Mutating a minibinder against a ferredoxin subunit

The target was the non-heme iron oxygenase ferredoxin subunit of a Chloroflexota bacterium.

Target sequence: MSTPVCLISELPVGATKQLIVDGKQVGLFNVRGTVYAIGNICTHAYAELHDGYVDDDDCTVDCPLHGARFDLKTGAHLTLPAVADVARYQVTVDATHIFVAPYEVPA

Starting binder sequence: ARITRSGNEIIMEFYDGKTRKRIRVRLIREPEGFAGESEINGRIVMHFYYDRSVPKSKRHVKKKARKVLKKHGISDETIEEIARVLDRVLR

A model of the two together, with the target as the first chain:
């Protein structure tokens, strides 16, 4: 069992949060009640994605510095100036806590 | 609204009479769309990329623009004028 990273109550709908998972900065995003987690540092230039514009219809975040878009579900880069993905993380939630681990690709 | 096209650049200028703020949107042509930035009274408030090959890219840019401009107090009338111009220009 991984260690919980925060309380559900600390990340209400529409909220974002940064935290450290295994020495890496991870952004959490509550989009319409579903929590997504991706690497928090834009791959174009240092900027923290949890501070960016979240599109809750498309489930994406824009980097706050130059507007590169990333898919919150997968970490994939969607527009320039980014040309590389951020890491994808796996999120599980119990009654009170959120847990984050690196994403494991299904066989 | 005043639209100026020059080379790879499109500049769109708007004035919000209720707040007396000037809004300027500058687009630079890119292979698949435009790199954009928006200013209010000369201060950059937003960067975006429009990419015609990305589904819903135009809708995303307009949605972001509405939210940012509203946050900065721009009237709804002017915001919708800007959204209409973006809809026409982002191709």
């Amino acid at each position: 069992m991984s260690t919980p990273v925060c309380l559900i109550s600390e990340l209400p709908v529409g909220a974002t949060k940064q935290l450290i998972v295994d020495g890496k900065q991870v952004g959490l995003f509550n989009v319409r009640g579903t929590v997504y987690a991706i690497g928090n540092i834009c791959t174009h230039a240092y900027a923290e994605l949890h501070d960016g514009y979240v599109d809750d219809d498309d489930c994406t975040v824009d980097c706050p510095l130059h507007g590169a878009r990333f898919d919150l579900k997968t970490g994939a880069h969607l527009t320039l100036p980014a040309v590389a993905d951020v890491a994808r993380y796996q999120v599980t939630v119990d009654a009170t806590h959120i847990f984050v681990a690196p994403y494991e690709v299904p066989a | 609204a005043r639209i100026t096209r020059s080379g790879n650049e499109i500049i769109m200028e708007f004035y919000d009479g209720k707040t007396r703020k000037r809004i300027r949107v500058r687009l630079i042509r890119e292979p698949e769309g435009f790199a954009g930035e928006s200013e209010i009274n000369g201060r950059i408030v937003m960067h975006f990329y429009y990419d015609r090959s990305v589904p819903k890219s135009k809708r995303h840019v307009k949605k972001k623009a509405r939210k940012v401009l509203k946050k900065h107090g721009i009237s709804d009338e002017t915001i919708e004028e800007i959204a209409r111009v973006l809809d026409r220009v982002l191709r």

All structures and binding outcomes here were predicted from models of the binder and target together, and none was measured.

The first design introduced R59K/R91Q into the starting binder, which served as the reference. Binder Arg59, in the first helix, had formed salt bridges with target Asp57 and Asp58, while Arg91, at the chain's end, had no steady contact. Predicted binding was greatly improved, and this design became the reference. Neither new residue held the target steadily, and binder Lys63 lost its salt bridge to target Asp56. However, binder Glu32, His47 and Asp51 gained packing against target Leu80, Leu65 and Thr79, respectively. The binder may have settled better against those loops, though neither mutation could be credited alone.

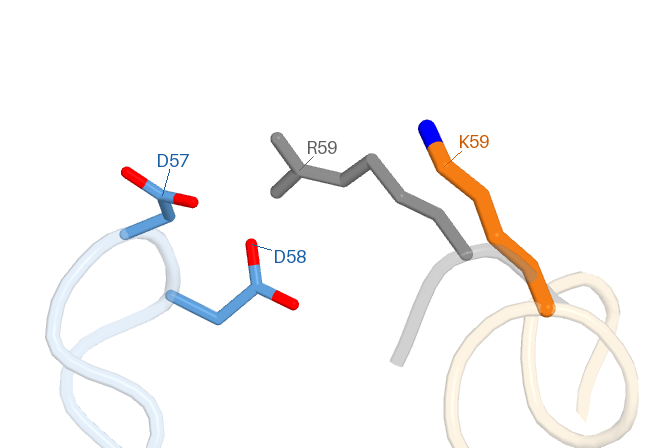
R59K beside target Asp57 and Asp58, with the old side chain in gray, the new one in orange and target residues in blue. The close-ups each come from a single predicted structure, whose polar contacts are dashed; the text follows the consensus of the predictions, so the two can differ.

S38A/I82V changed a strand position and a second-helix position, neither in steady contact with the target. The design was predicted to bind far worse. The new residues also stayed off the interface, but binder Tyr49 lost target Pro81, and binder Asp51 lost both its packing on Thr79 and its hydrogen bond to the Leu80 backbone. Binder Lys63 regained target Asp56. Smaller side chains may have shifted the binder's own packing.

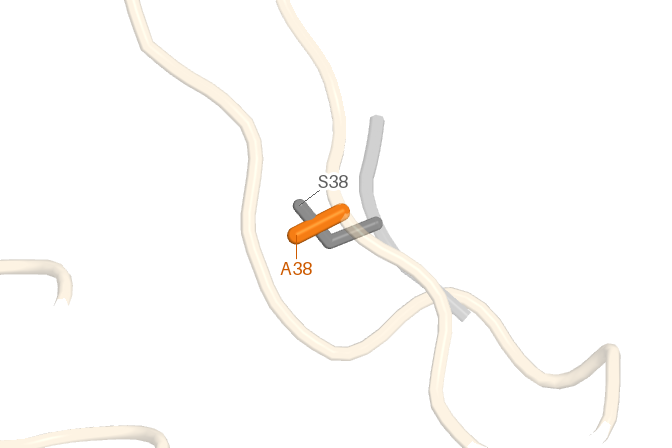
S38A, with no target residue near enough to draw.

Y49L/K64Y came next. Binder Tyr49, in the fifth strand, had rested against target Leu80 and Pro81, and binder Lys64 had lain against target Tyr53 while pairing with Asp62. By the model, this design was much less likely to bind, and it could not be placed reliably on the target. Leucine lacks a flat ring to lay against proline, and tyrosine cannot form the salt bridge, so either loss could have mattered.

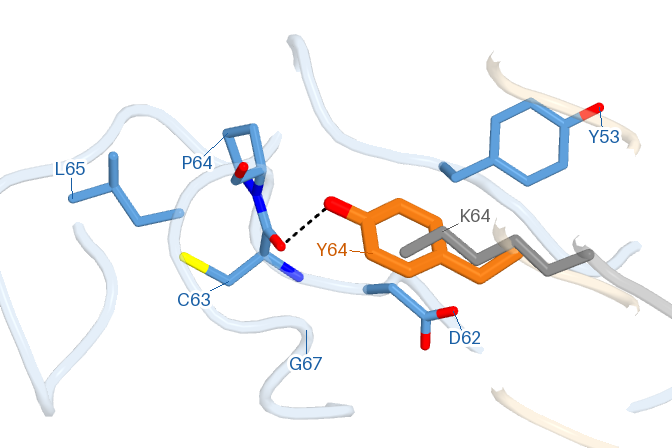
K64Y near target Tyr53, Asp62 and Pro64.

Y49R/K63V replaced the same tyrosine along with binder Lys63, which had formed salt bridges to target Asp55 and Asp57. The pair was predicted to be strongly deleterious, and no dependable binding arrangement emerged. The mutations put a charge beside a nonpolar patch and removed one from an acidic patch, both plausible mismatches.

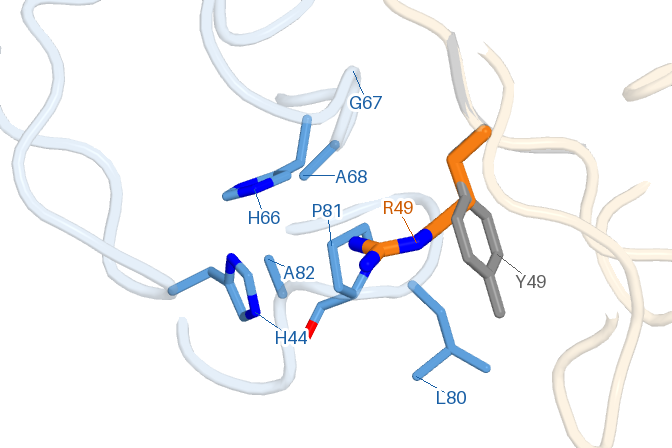
Y49R overlaid on the reference pose, near target His66, Leu80 and Pro81.

In H60Y/K67H, both mutations fell in the first helix. Binder His60 had sat among target Tyr53, Asp55, Asp62 and Arg69, hydrogen bonding to Asp62, and binder Lys67 had leaned on target Tyr53. Predicted binding was sharply reduced, with the binder's position left uncertain. Tyrosine is bulkier than histidine, and histidine is shorter than lysine and mostly uncharged, so either might have altered the fit around target Tyr53.

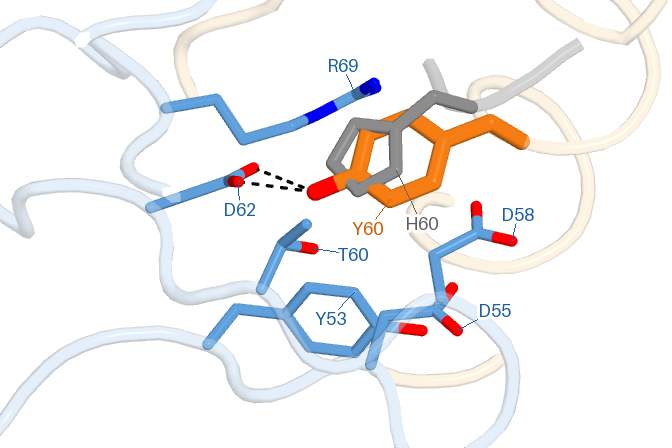
H60Y among target Tyr53, Asp55, Asp62 and Arg69.

K63R/K67D altered the binder lysine that bridged target Asp55 and Asp57 and the one that lay on Tyr53. It was expected to reduce affinity substantially. Binder Arg63 paired with target Asp55 and Asp56 but came close to the like-charged target Arg32. Binder Asp67 packed and hydrogen bonded with target Tyr53, and binder Lys59 reached Asp57. Meanwhile, binder Glu32, Tyr49 and Asp51 lost packing on target Leu80, Pro81 and Thr79. The new polar contacts apparently did not offset those losses and the possible repulsion.

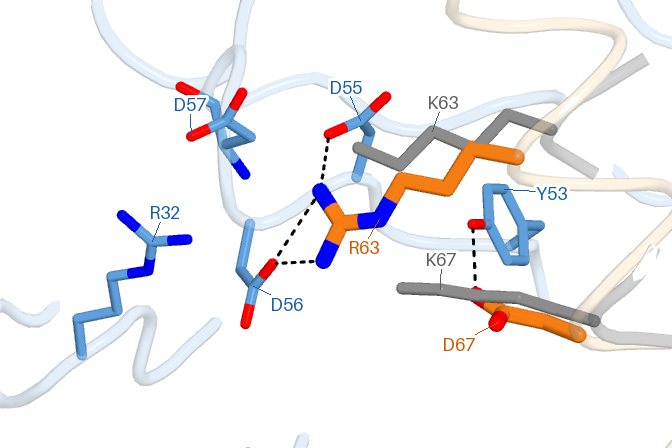
K63R/K67D with target Arg32, Tyr53, Asp55, Asp56 and Asp57.

F48Y/V54A involved binder Phe48, which had only grazed target His66 and Gly67, and binder Val54, a loop residue resting on target Thr79. Predicted binding was essentially unchanged, and the reference was kept. Tyr48 grazed the same residues, while Ala54 just brushed target Leu78 and Thr79. Both positions seemed peripheral enough to tolerate modest changes.

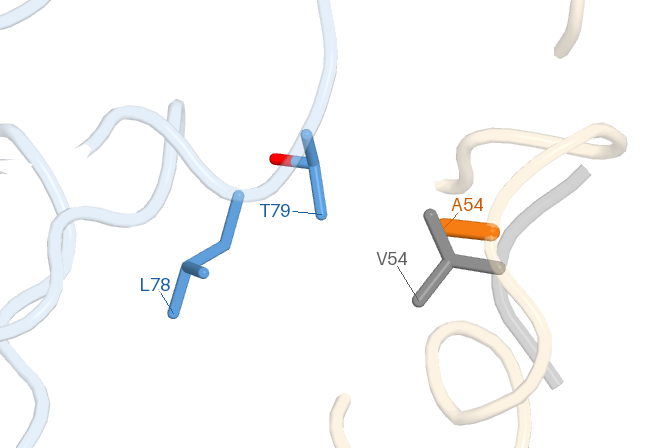
V54A beside target Leu78 and Thr79.

For E32L/H47K, the old binder residues were Glu32, which had packed against target Leu80, and His47, against target Leu65. This design was predicted to bind worse. Leu32 made no steady contact despite being hydrophobic, and Lys47 lay against target His66 instead. Binder Lys56 and Lys63 gained salt bridges to target Asp58 and Asp56, but binder Asp51 lost its Thr79 contact and its bond to the Leu80 backbone. Again, added salt bridges seemed a poor exchange for contact with that loop.

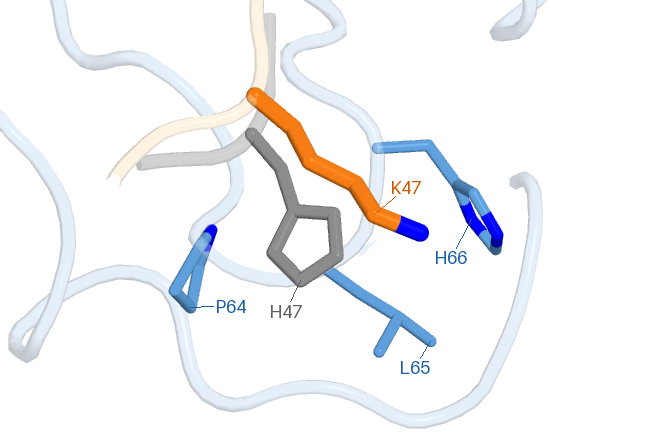
H47K near target Pro64, Leu65 and His66.

Y49S/K64E returned to the binder tyrosine on target Leu80 and Pro81 and the lysine paired with target Asp62. The model rated it far less likely to bind and found no convincing placement. Serine offers little surface for packing, and glutamate would be expected to repel Asp62.

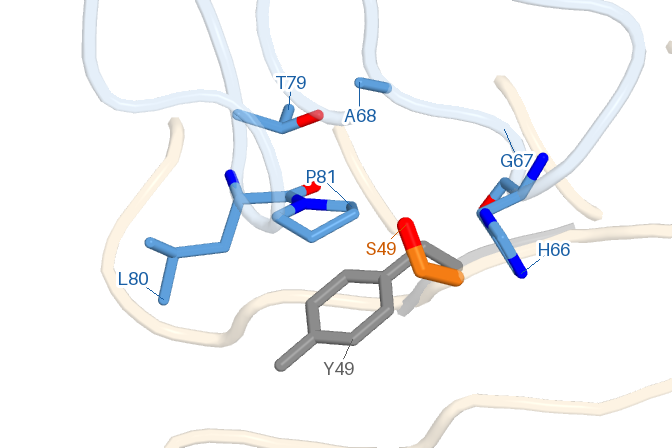
Y49S overlaid on the reference pose, near target Leu80 and Pro81.

D51G/K63P replaced binder Asp51, which had touched target Thr79 and Leu80 and bonded to the Leu80 backbone, and binder Lys63, the partner of target Asp55 and Asp57. These mutations were predicted to be highly deleterious, and the complex was poorly defined. Glycine has no side chain to make those contacts, while proline removes the charge and tends to disrupt a helix.

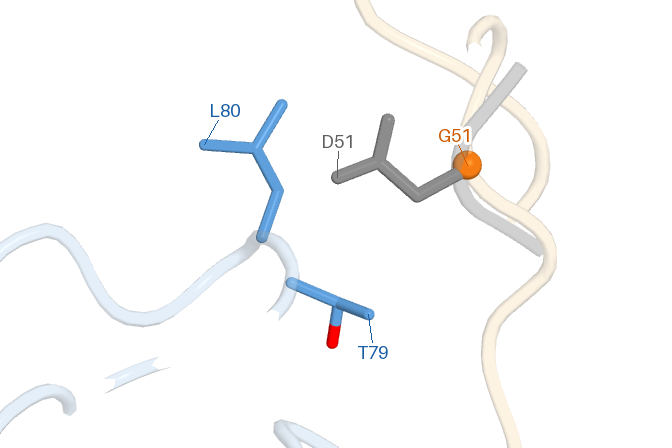
D51G overlaid on the reference pose, beside target Thr79 and Leu80.

Y49V/H60Y changed the binder ring on target Leu80 and Pro81 and the histidine bonded to target Asp62. Predicted binding fell steeply. Tyr60 kept the histidine's contacts, including the hydrogen bond, but Val49 only skimmed target His66, Gly67, Leu80 and Pro81. Binder Asp51 also lost target Thr79 and the backbone bond. This pointed toward poor packing at position 49, without clearing Tyr60, which had now appeared in two designs with much poorer predictions.

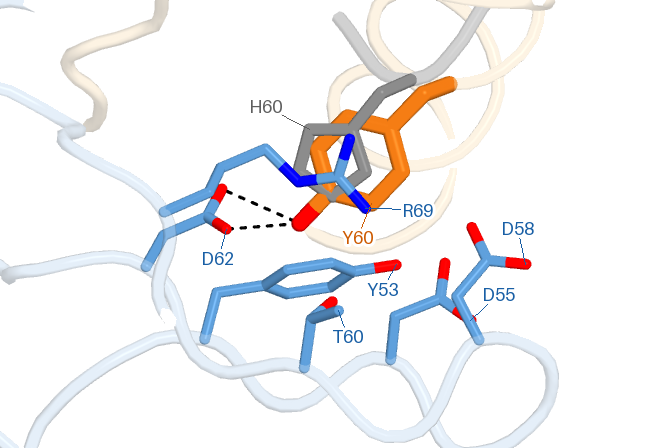
H60Y with target Tyr53, Asp55, Asp62 and Arg69 around it.

Y49F/H60R revisited those two binder residues, one on the target's nonpolar loop and the other between its Asp62 and Arg69. The design was predicted to bind much worse and had no reliable docking geometry. Phenylalanine kept the ring and lost only the hydroxyl, whereas arginine brought a long, positive side chain toward target Arg69. Crowding or repulsion there was plausible, but a role for the hydroxyl could not be excluded.

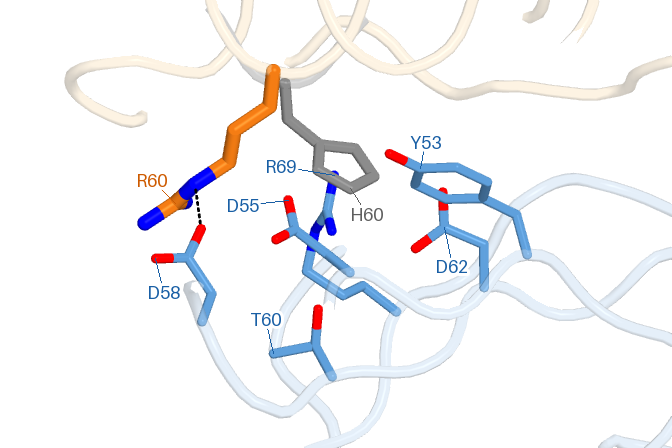
H60R near target Asp55, Asp62 and Arg69.

A1V/D51F combined a mutation at the binder's first residue, which had no steady contact, with one at the aspartate against target Thr79 and Leu80. It was expected to reduce affinity greatly, and the binder's placement became uncertain. Position 51 was the likelier cause, since phenylalanine adds bulk and cannot reproduce aspartate's hydrogen bonding.

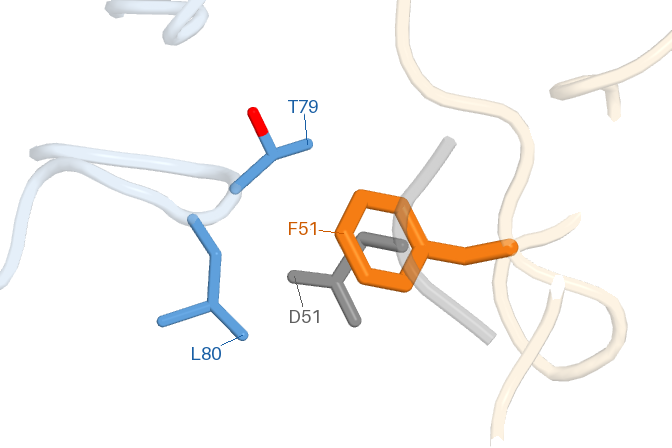
D51F beside target Thr79 and Leu80.

F34V/A83V changed binder Phe34 in the fourth strand and Ala83 in the second helix, neither of which had steadily touched the target. Predicted binding improved greatly, and this design became the reference, retaining R59K/R91Q. Neither valine made a steady target contact, so the contacts did not explain the gain. Better packing within the binder was one possibility.

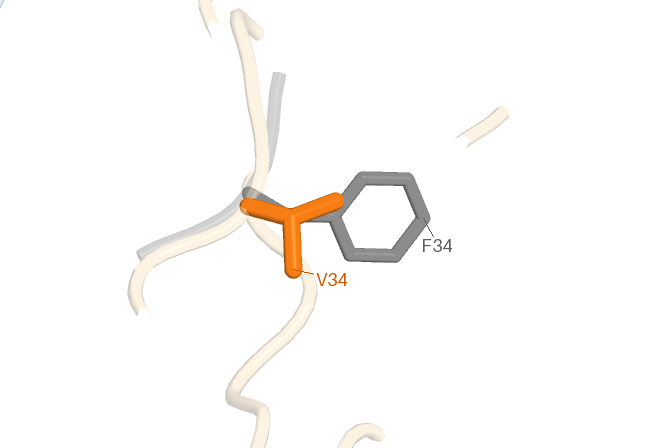
F34V, with no target residue within drawing range.

F48R/K67M was made on this new reference, where binder Phe48 grazed target His66 and Gly67, and binder Lys67 lay on target Tyr53 and also paired with Asp56. By the model, binding became far less likely. Arg48 just brushed His66, and Met67 kept the Tyr53 packing without the salt bridge. Binder His60 and Lys63 gained polar contacts with target Asp55 and Asp56, but binder Tyr49 lost Pro81 and binder Asp51 lost its hold on Leu80. The missing charge or a disturbed fifth strand could have been responsible.

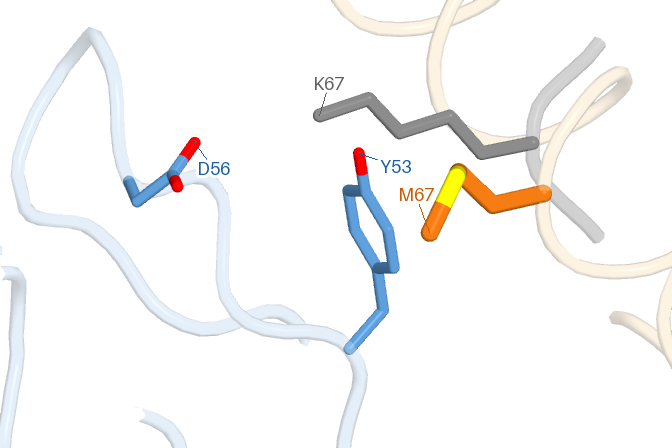
K67M beside target Tyr53 and Asp56.

D51I/H60D replaced two hydrogen-bonding binder residues: Asp51, bonded to the target Leu80 backbone, and His60, now bonded to both target Asp62 and Arg69. Predicted binding was severely reduced, and no trustworthy pose was found. Isoleucine's side chain cannot hydrogen bond, and an aspartate at position 60 would probably be repelled by target Asp55 and Asp62.

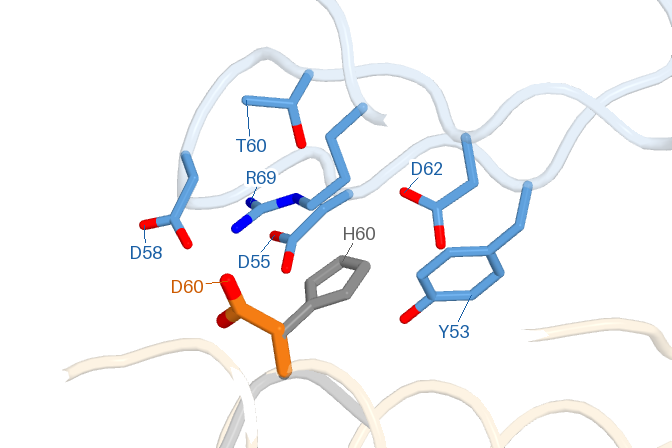
H60D overlaid on the reference pose, among target Asp55, Asp62 and Arg69.

The best design overall carried F34V/R59K/A83V/R91Q. It was predicted to bind far better than the start, with a confidently modelled interface, although none of its four new residues steadily touched the target.

Final binder sequence: ARITRSGNEIIMEFYDGKTRKRIRVRLIREPEGVAGESEINGRIVMHFYYDRSVPKSKKHVKKKARKVLKKHGISDETIEEIVRVLDRVLQ

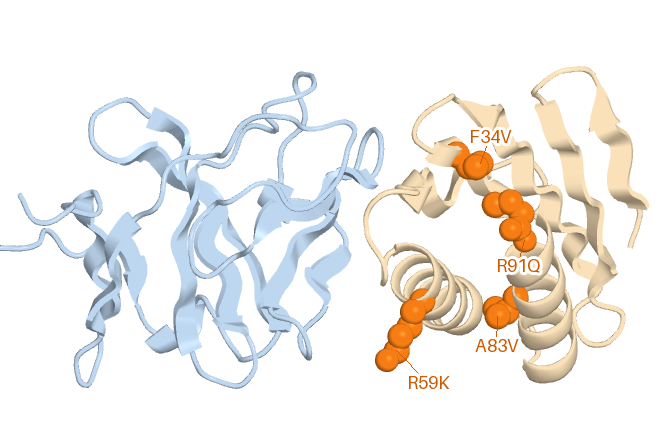
The whole final complex, with the target in pale blue, the binder in pale orange and side chains that differ from the start as orange spheres.

The predictions favored a binder that held two regions of this target at once. Against the target's Thr79, Leu80 and Pro81 loop, they favored tyrosine at binder position 49 for broad packing and aspartate at 51 for a backbone hydrogen bond. Binder Glu32 and Val54 added packing there, as did His47 on nearby target Leu65. On the target's acidic surface around Tyr53, they favored a compact, hydrogen-bonding histidine at binder position 60, between target Asp62 and Arg69. They also favored lysines at binder positions 63, 64 and 67, which paired with target Asp55 and Asp57, Asp62, and Asp56, respectively, with the latter two lysines also lying against Tyr53.

The predictions argued against designs that replaced binder Tyr49, Asp51 or His60, removed the charge of those lysines, or traded loop packing for extra salt bridges. Modest changes at binder positions 48 and 54 were tolerated, while mutations away from the interface moved predicted binding strongly in both directions. Because every design carried a pair of mutations, these preferences remained inferences about any single position.